# Designing a minibinder against a DUF1273 family protein

An arginine on a loop of the target, a DUF1273 family protein from Anaerotignum, lies beside a patch rich in aromatic side chains. What should a 69-residue minibinder offer such a surface? All structures and effects on binding here come from computation, not measurement.

Target sequence: MKTKTCCFSGHRELYPKKIPLLEKELHKIIADCIEKGYRRFLCGGAKGFDFLAAKTLLAHQNTYPEIQLEIVFPYHYLPSMWKEIAAKANSLTYLSETYYPGCFYARNRYMVSQSHGIIYYLEKETGGTAYTVRCAKNSSLALFPITLSSESEW

Starting binder: MTDEEKIEIVEELVERLRKAGDDKEKRADAISEINEFFFYHEDSPVLQELYKELKEEFKKEGIDLDEFN

Structure prediction before any mutation:
Amino acid sequence: MKTKTCCFSGHRELYPKKIPLLEKELHKIIADCIEKGYRRFLCGGAKGFDFLAAKTLLAHQNTYPEIQLEIVFPYHYLPSMWKEIAAKANSLTYLSETYYPGCFYARNRYMVSQSHGIIYYLEKETGGTAYTVRCAKNSSLALFPITLSSESEW
Amino acid sequence: MTDEEKIEIVEELVERLRKAGDDKEKRADAISEINEFFFYHEDSPVLQELYKELKEEFKKEGIDLDEFN
Repeated sequence: MKTKTCCFSGHRELYPKKIPLLEKELHKIIADCIEKGYRRFLCGGAKGFDFLAAKTLLAHQNTYPEIQLEIVFPYHYLPSMWKEIAAKANSLTYLSETYYPGCFYARNRYMVSQSHGIIYYLEKETGGTAYTVRCAKNSSLALFPITLSSESEW
Repeated sequence: MTDEEKIEIVEELVERLRKAGDDKEKRADAISEINEFFFYHEDSPVLQELYKELKEEFKKEGIDLDEFN
């Protein structure tokens, strides 16, 4: 039986004041995915949402030691900000030996191709996250959106 | 990867953006790859200074590199 797999997608820059709320929502939606049978989680190794999602996923491993974090990089380079998380991840994948045009979008397509669901944080309908979510919809992945309320609801 | 190799990649990425012209999809794709590359190499002081310079240069041309971040 194939391991039920979920990938993460979100913005590279996050408003600092929204990060605590994003963490809270990530905890809830990751728990929901685990309850639905997801055990393998893919993260793209990007700045912002990816980094937050990976840290949150690792915290869940304390409660659910069977879940797996895999980080997928577009080519053979490990950013210094990722060194600590990469040491704790279950798997690292480098999709290419070197940079090539389009490799970041290829990394996103690869993660979707390996996944049954996607956890995403999308504020704009354009950009890399919007592209990845469109790929996920076209591949009929289960969608797990994180939607933050307006500040007026605080 | 040497600083010279990183700079060569940046030159190719900028050329892609300029070749996109008014094609909105190609422009968005080129901008996204520029930002991904600079963020991926955020620990490179040479690239971070170049990124600041490129943002200012494109802003004068009416192109906002931060638009899709």

Each round makes substitutions in the current lead, initially the starting binder, and is compared with it.

## p.Glu33Lys + p.Glu36Thr

In binder helix 2, Glu33 hydrogen-bonds to target Tyr99 and Gly102, while Glu36 forms salt bridges with target Arg12 and Arg107. Can lysine and threonine stand in?

Prediction: The modelled interaction gets much weaker. Lys33 only rests against target Pro101, and Thr36 hydrogen-bonds to Arg12 without salt bridges. Losing acids near arginines probably costs, though neither substitution is isolated.

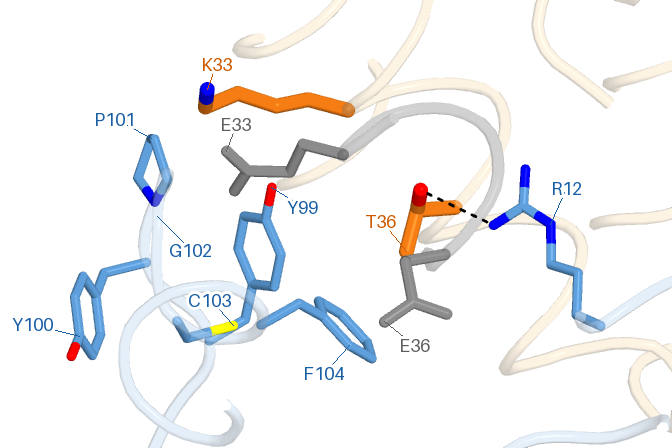
Binder p.Glu33Lys + p.Glu36Thr near target Arg12, Tyr99, Pro101 and Phe104, with old side chains gray, new ones orange and target residues blue. Dashes in these pictures mark polar contacts in a single prediction; only those that persist from model to model count as bonds in the text.

## p.Asn35Gln + p.Glu67Asp

Binder Asn35, in helix 2, grazes target Arg12; the backbone of loop residue Glu67 hydrogen-bonds to target Lys124. What if one lengthens and the other shortens?

Prediction: Modelled binding hardly changes, and the lead stays. Gln35 hydrogen-bonds to Arg12 and Asp67 pairs with Lys124, but binder Tyr40 loses its hydrogen bonds, perhaps offsetting them.

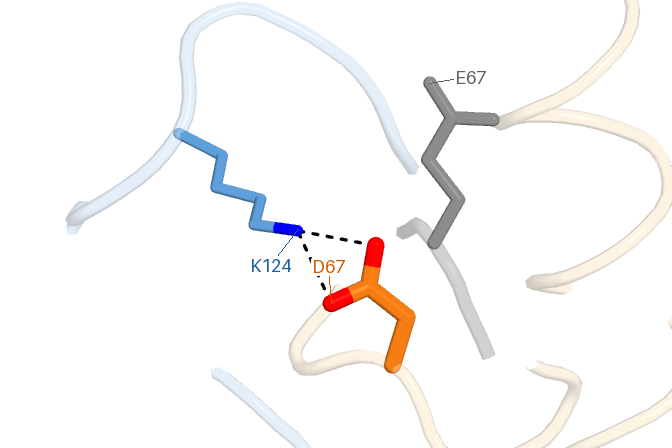
Binder p.Glu67Asp beside target Lys124.

## p.Ser32Glu

Binder Ser32, in helix 2, lies against target Tyr105. What does a longer, charged side chain do?

Prediction: Expected binding is about the same, so the lead stands. Glu32 also reaches target Gly128, but its carboxylate finds no polar partner.

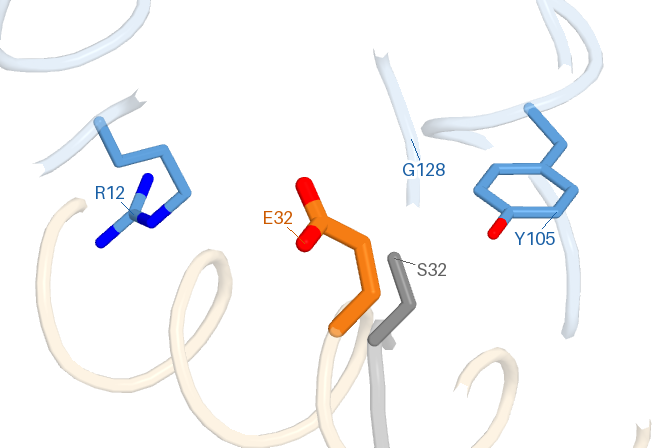
Binder p.Ser32Glu near target Arg12, Tyr105 and Gly128.

## p.Asp29Asn

Binder Asp29, in helix 2, packs and hydrogen-bonds with target Tyr105. Does its charge matter?

Prediction: The variant is predicted to bind more weakly. Asn29 keeps the hydrogen bond but loses the packing; a carboxylate may hold the tyrosine hydroxyl better.

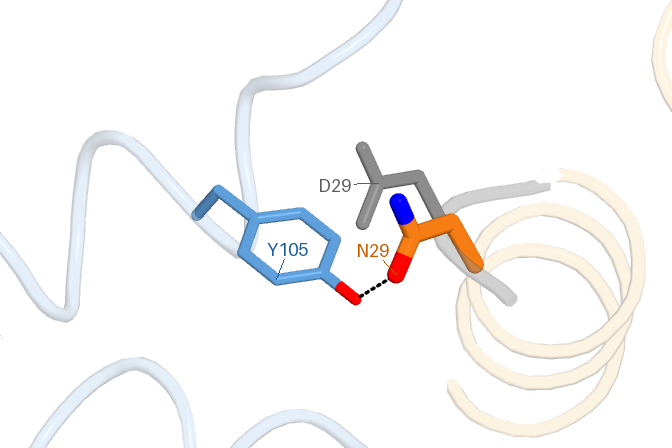
Binder p.Asp29Asn beside target Tyr105.

## p.Tyr40Ser

Binder Tyr40, in helix 2, nestles among target Phe73, Pro74, Tyr75, Tyr77, Pro79 and Phe104, hydrogen-bonding to both tyrosines' backbones. Is a hydroxyl without the ring enough?

Prediction: This is expected to hurt badly. Ser40 hardly reaches these residues, presumably leaving a hydrophobic pocket empty.

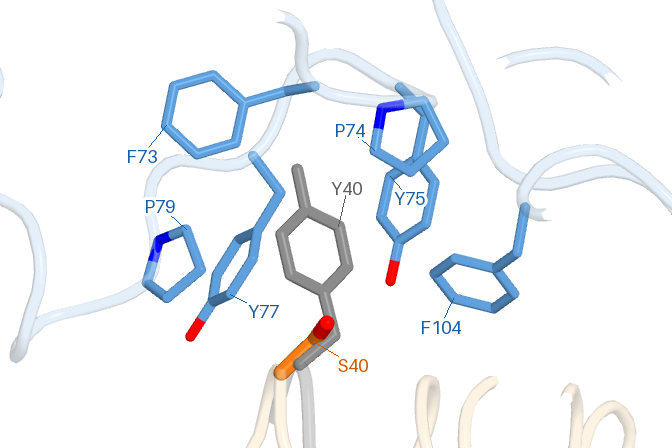
Binder p.Tyr40Ser among target Phe73, Pro74, Tyr75, Tyr77, Pro79 and Phe104.

## p.Ile9Leu + p.Asp29Glu

Binder Ile9, in helix 1, touches target Tyr99, and Asp29 holds target Tyr105. How do close chemical relatives fare?

Prediction: The modelled interaction gets far weaker. The complex cannot be placed reliably, so contacts neither explain the loss nor single out a substitution.

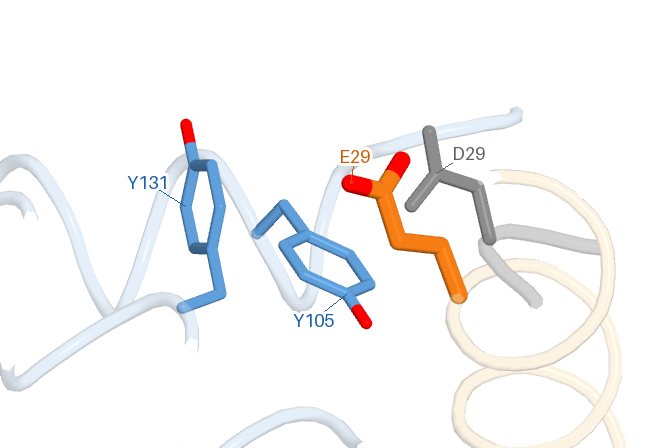
Binder p.Asp29Glu with target Tyr105 and Tyr131.

## p.Ile9Met + p.Glu67Tyr

Binder Ile9 meets target Tyr99, and the Glu67 backbone meets target Lys124. What about a flexible methionine and an aromatic ring?

Prediction: Much weaker binding is expected, again with no trustworthy arrangement. Both Ile9 replacements accompany large losses, but neither comes alone.

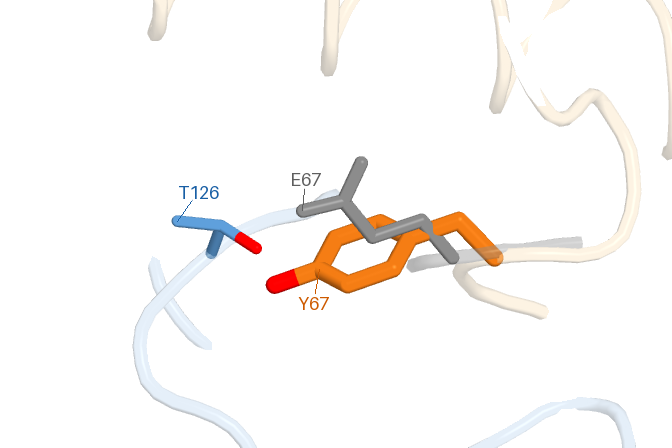
Binder p.Glu67Tyr with target Thr126.

## p.Phe37Trp

Binder Phe37, in helix 2, sits against target Tyr99 and Phe104. What does a larger ring bring?

Prediction: The design is predicted to bind far more weakly. Trp37 trades Phe104 for target Tyr75, and binder Tyr40 loses its hydrogen bonds. The indole may fit poorly, since Tyr40 also loses those bonds in neutral rounds.

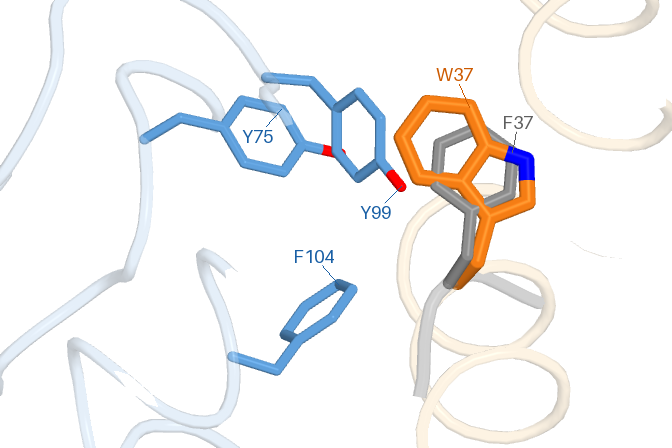
Binder p.Phe37Trp near target Tyr75, Tyr99 and Phe104.

## p.Glu36Trp + p.Asp43Val

Binder Glu36 pairs with target Arg12 and Arg107; Asp43, in the loop after helix 2, hydrogen-bonds to target Tyr77 and Ser80. Can hydrophobic residues replace both?

Prediction: The pair is expected to hurt greatly. No dependable binding geometry emerges, leaving the cause unresolved.

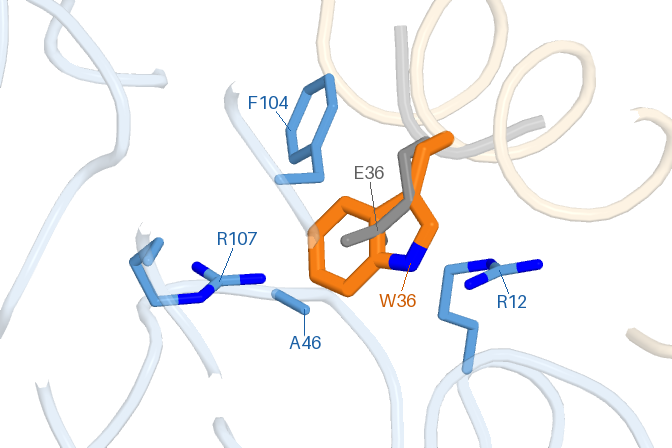
Binder p.Glu36Trp with target Arg12, Phe104 and Arg107.

## p.Glu36Tyr

Besides its salt bridges, binder Glu36 packs against target Arg12 and Phe104. How does tyrosine fare there?

Prediction: The modelled interaction holds roughly steady, and the lead is unchanged. Tyr36 keeps that packing, reaches target Gly128 and hydrogen-bonds to target Asn108, apparently compensating for the salt bridges.

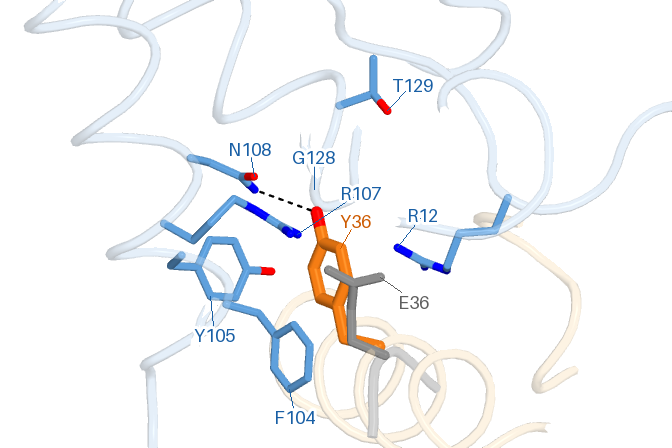
Binder p.Glu36Tyr near target Arg12, Phe104, Asn108 and Gly128.

## p.Leu13Tyr

Binder Leu13, in helix 1, only brushes target Tyr99. What happens with a longer reach?

Prediction: Computed binding gets much weaker. Tyr13 packs and hydrogen-bonds with Tyr99, but binder Glu33 loses its bond there, and binder Glu42 and Asp43 lose polar contacts too. The ring may disturb the surrounding fit.

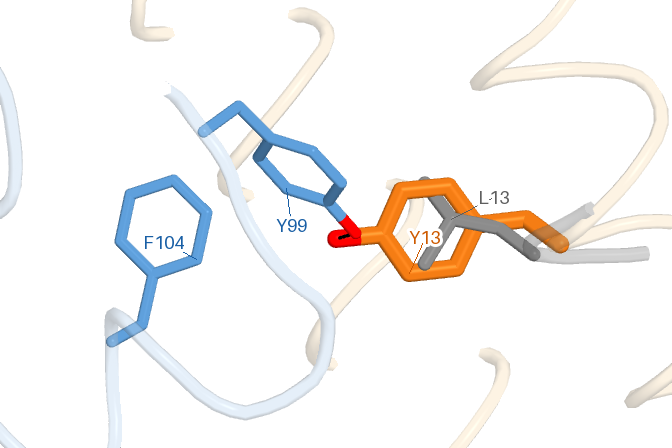
Binder p.Leu13Tyr near target Tyr99 and Phe104.

## p.Phe68Gln

Binder Phe68, in the terminal loop, leans on target Thr126. Does the ring matter?

Prediction: Little change in binding is expected, and the lead remains. Gln68 merely skims target Glu13 while binder Ala28 picks up Thr126, suggesting the ring is dispensable.

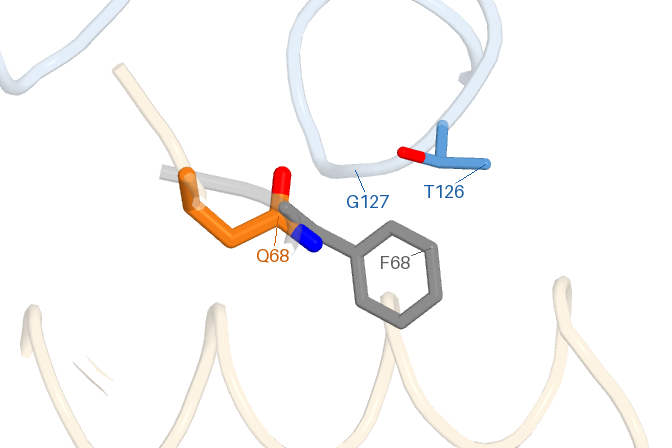
Binder p.Phe68Gln near target Thr126 and Gly127.

## p.Ser32Asn

Binder Ser32 offers target Tyr105 only packing. What does an amide do here?

Prediction: The modelled interaction gets stronger, and this becomes the current lead. Asn32 retains Tyr105 and hydrogen-bonds to target Arg12 and the Gly128 backbone. Unlike glutamate, an amide can both donate and accept, which may suit this spot.

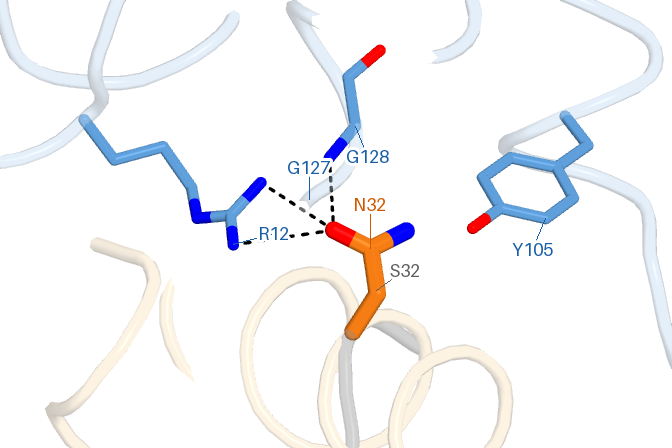
Binder p.Ser32Asn near target Arg12, Tyr105, Gly127 and Gly128.

## p.Glu33Asp + p.Asn35Leu

Binder Glu33 spans target Tyr99, Pro101, Gly102 and Phe104; Asn35 scarcely meets target Arg12. What follows from a shorter acid and a hydrophobic neighbor?

Prediction: The variant is predicted to bind more weakly. Leu35 packs against Arg12, but Asp33 loses the hydrogen bonds to Tyr99 and Gly102. Insufficient reach is plausible, though not isolated.

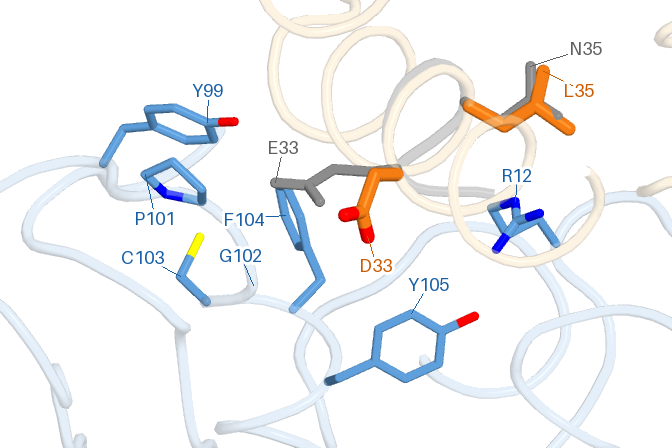
Binder p.Glu33Asp + p.Asn35Leu near target Arg12, Tyr99, Gly102 and Phe104.

## p.Asn35Lys + p.Glu67Asp

Binder Asn35 sits just off target Arg12, and the Glu67 backbone bonds to target Lys124. What does a positive charge do alongside the shorter acid?

Prediction: The pair is expected to help, and joins Asn32 in the current lead. Lys35 forms a salt bridge with target Glu13, Asp67 keeps the backbone bond, and binder Asn69 engages target His11, although Asn32 releases Arg12. The new charge pair is a likely contributor, but neither substitution is tested alone.

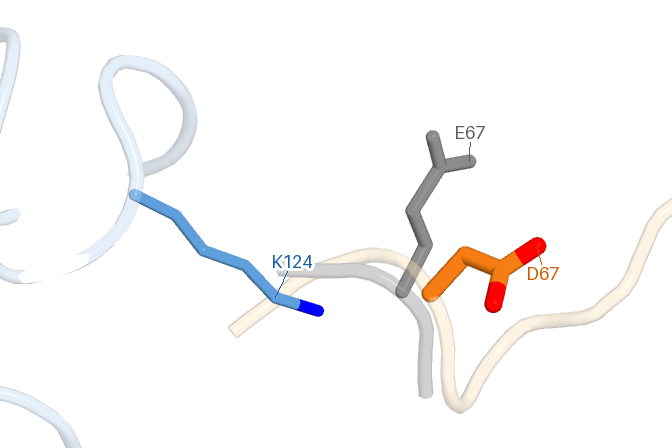
Binder p.Glu67Asp beside target Lys124.

## p.Asn69Asp

The binder's last residue, Asn69, hydrogen-bonds along target His11, Arg12 and Glu13. Would an acid suit this loop?

Prediction: The modelled interaction gets weaker. Asp69 gains a salt bridge with Arg12 but loses those hydrogen bonds, perhaps because it lacks the amide donor and repels Glu13.

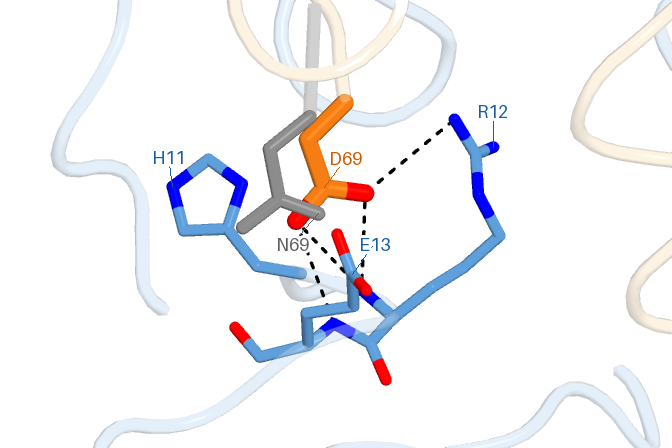
Binder p.Asn69Asp near target His11, Arg12 and Glu13.

## What does this target want?

The best design carries p.Ser32Asn + p.Asn35Lys + p.Glu67Asp and is predicted to bind much more tightly than the start, with a confidently modelled interface.

Final binder: MTDEEKIEIVEELVERLRKAGDDKEKRADAINEIKEFFFYHEDSPVLQELYKELKEEFKKEGIDLDDFN

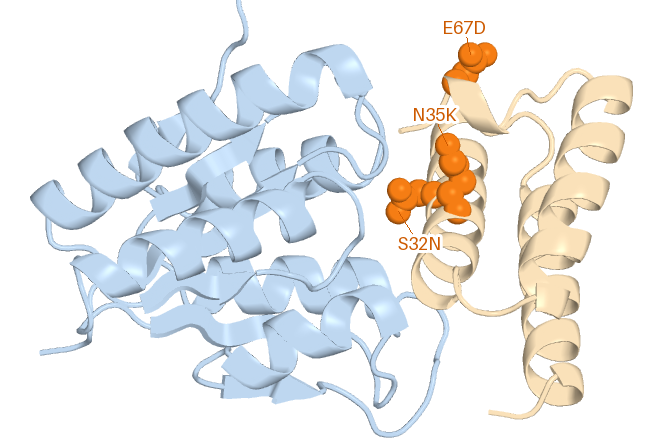
The final complex, with the target pale blue, the binder pale orange and side chains differing from the start as orange spheres.

The predictions favor an interface carried by binder helix 2: Tyr40 filling the aromatic pocket, Phe37 against target Tyr99 and Phe104, and Asp29 at target Tyr105. Binder position 32 prefers an amide reaching the target Gly128 backbone, and position 69 an amide along the target's Arg12 loop. Binder position 36 accepts glutamate or tyrosine, and position 68 tolerates losing its ring.

With less certainty, because the evidence comes from pairs, they favor binder Lys35 facing target Glu13, together with Asp67, and retaining binder Ile9, Glu33 and Asp43. They disfavor shrinking binder position 40, enlarging 13 or 37, neutralizing 29, or making 69 acidic. A new contact can cost the hydrogen bonds already in place.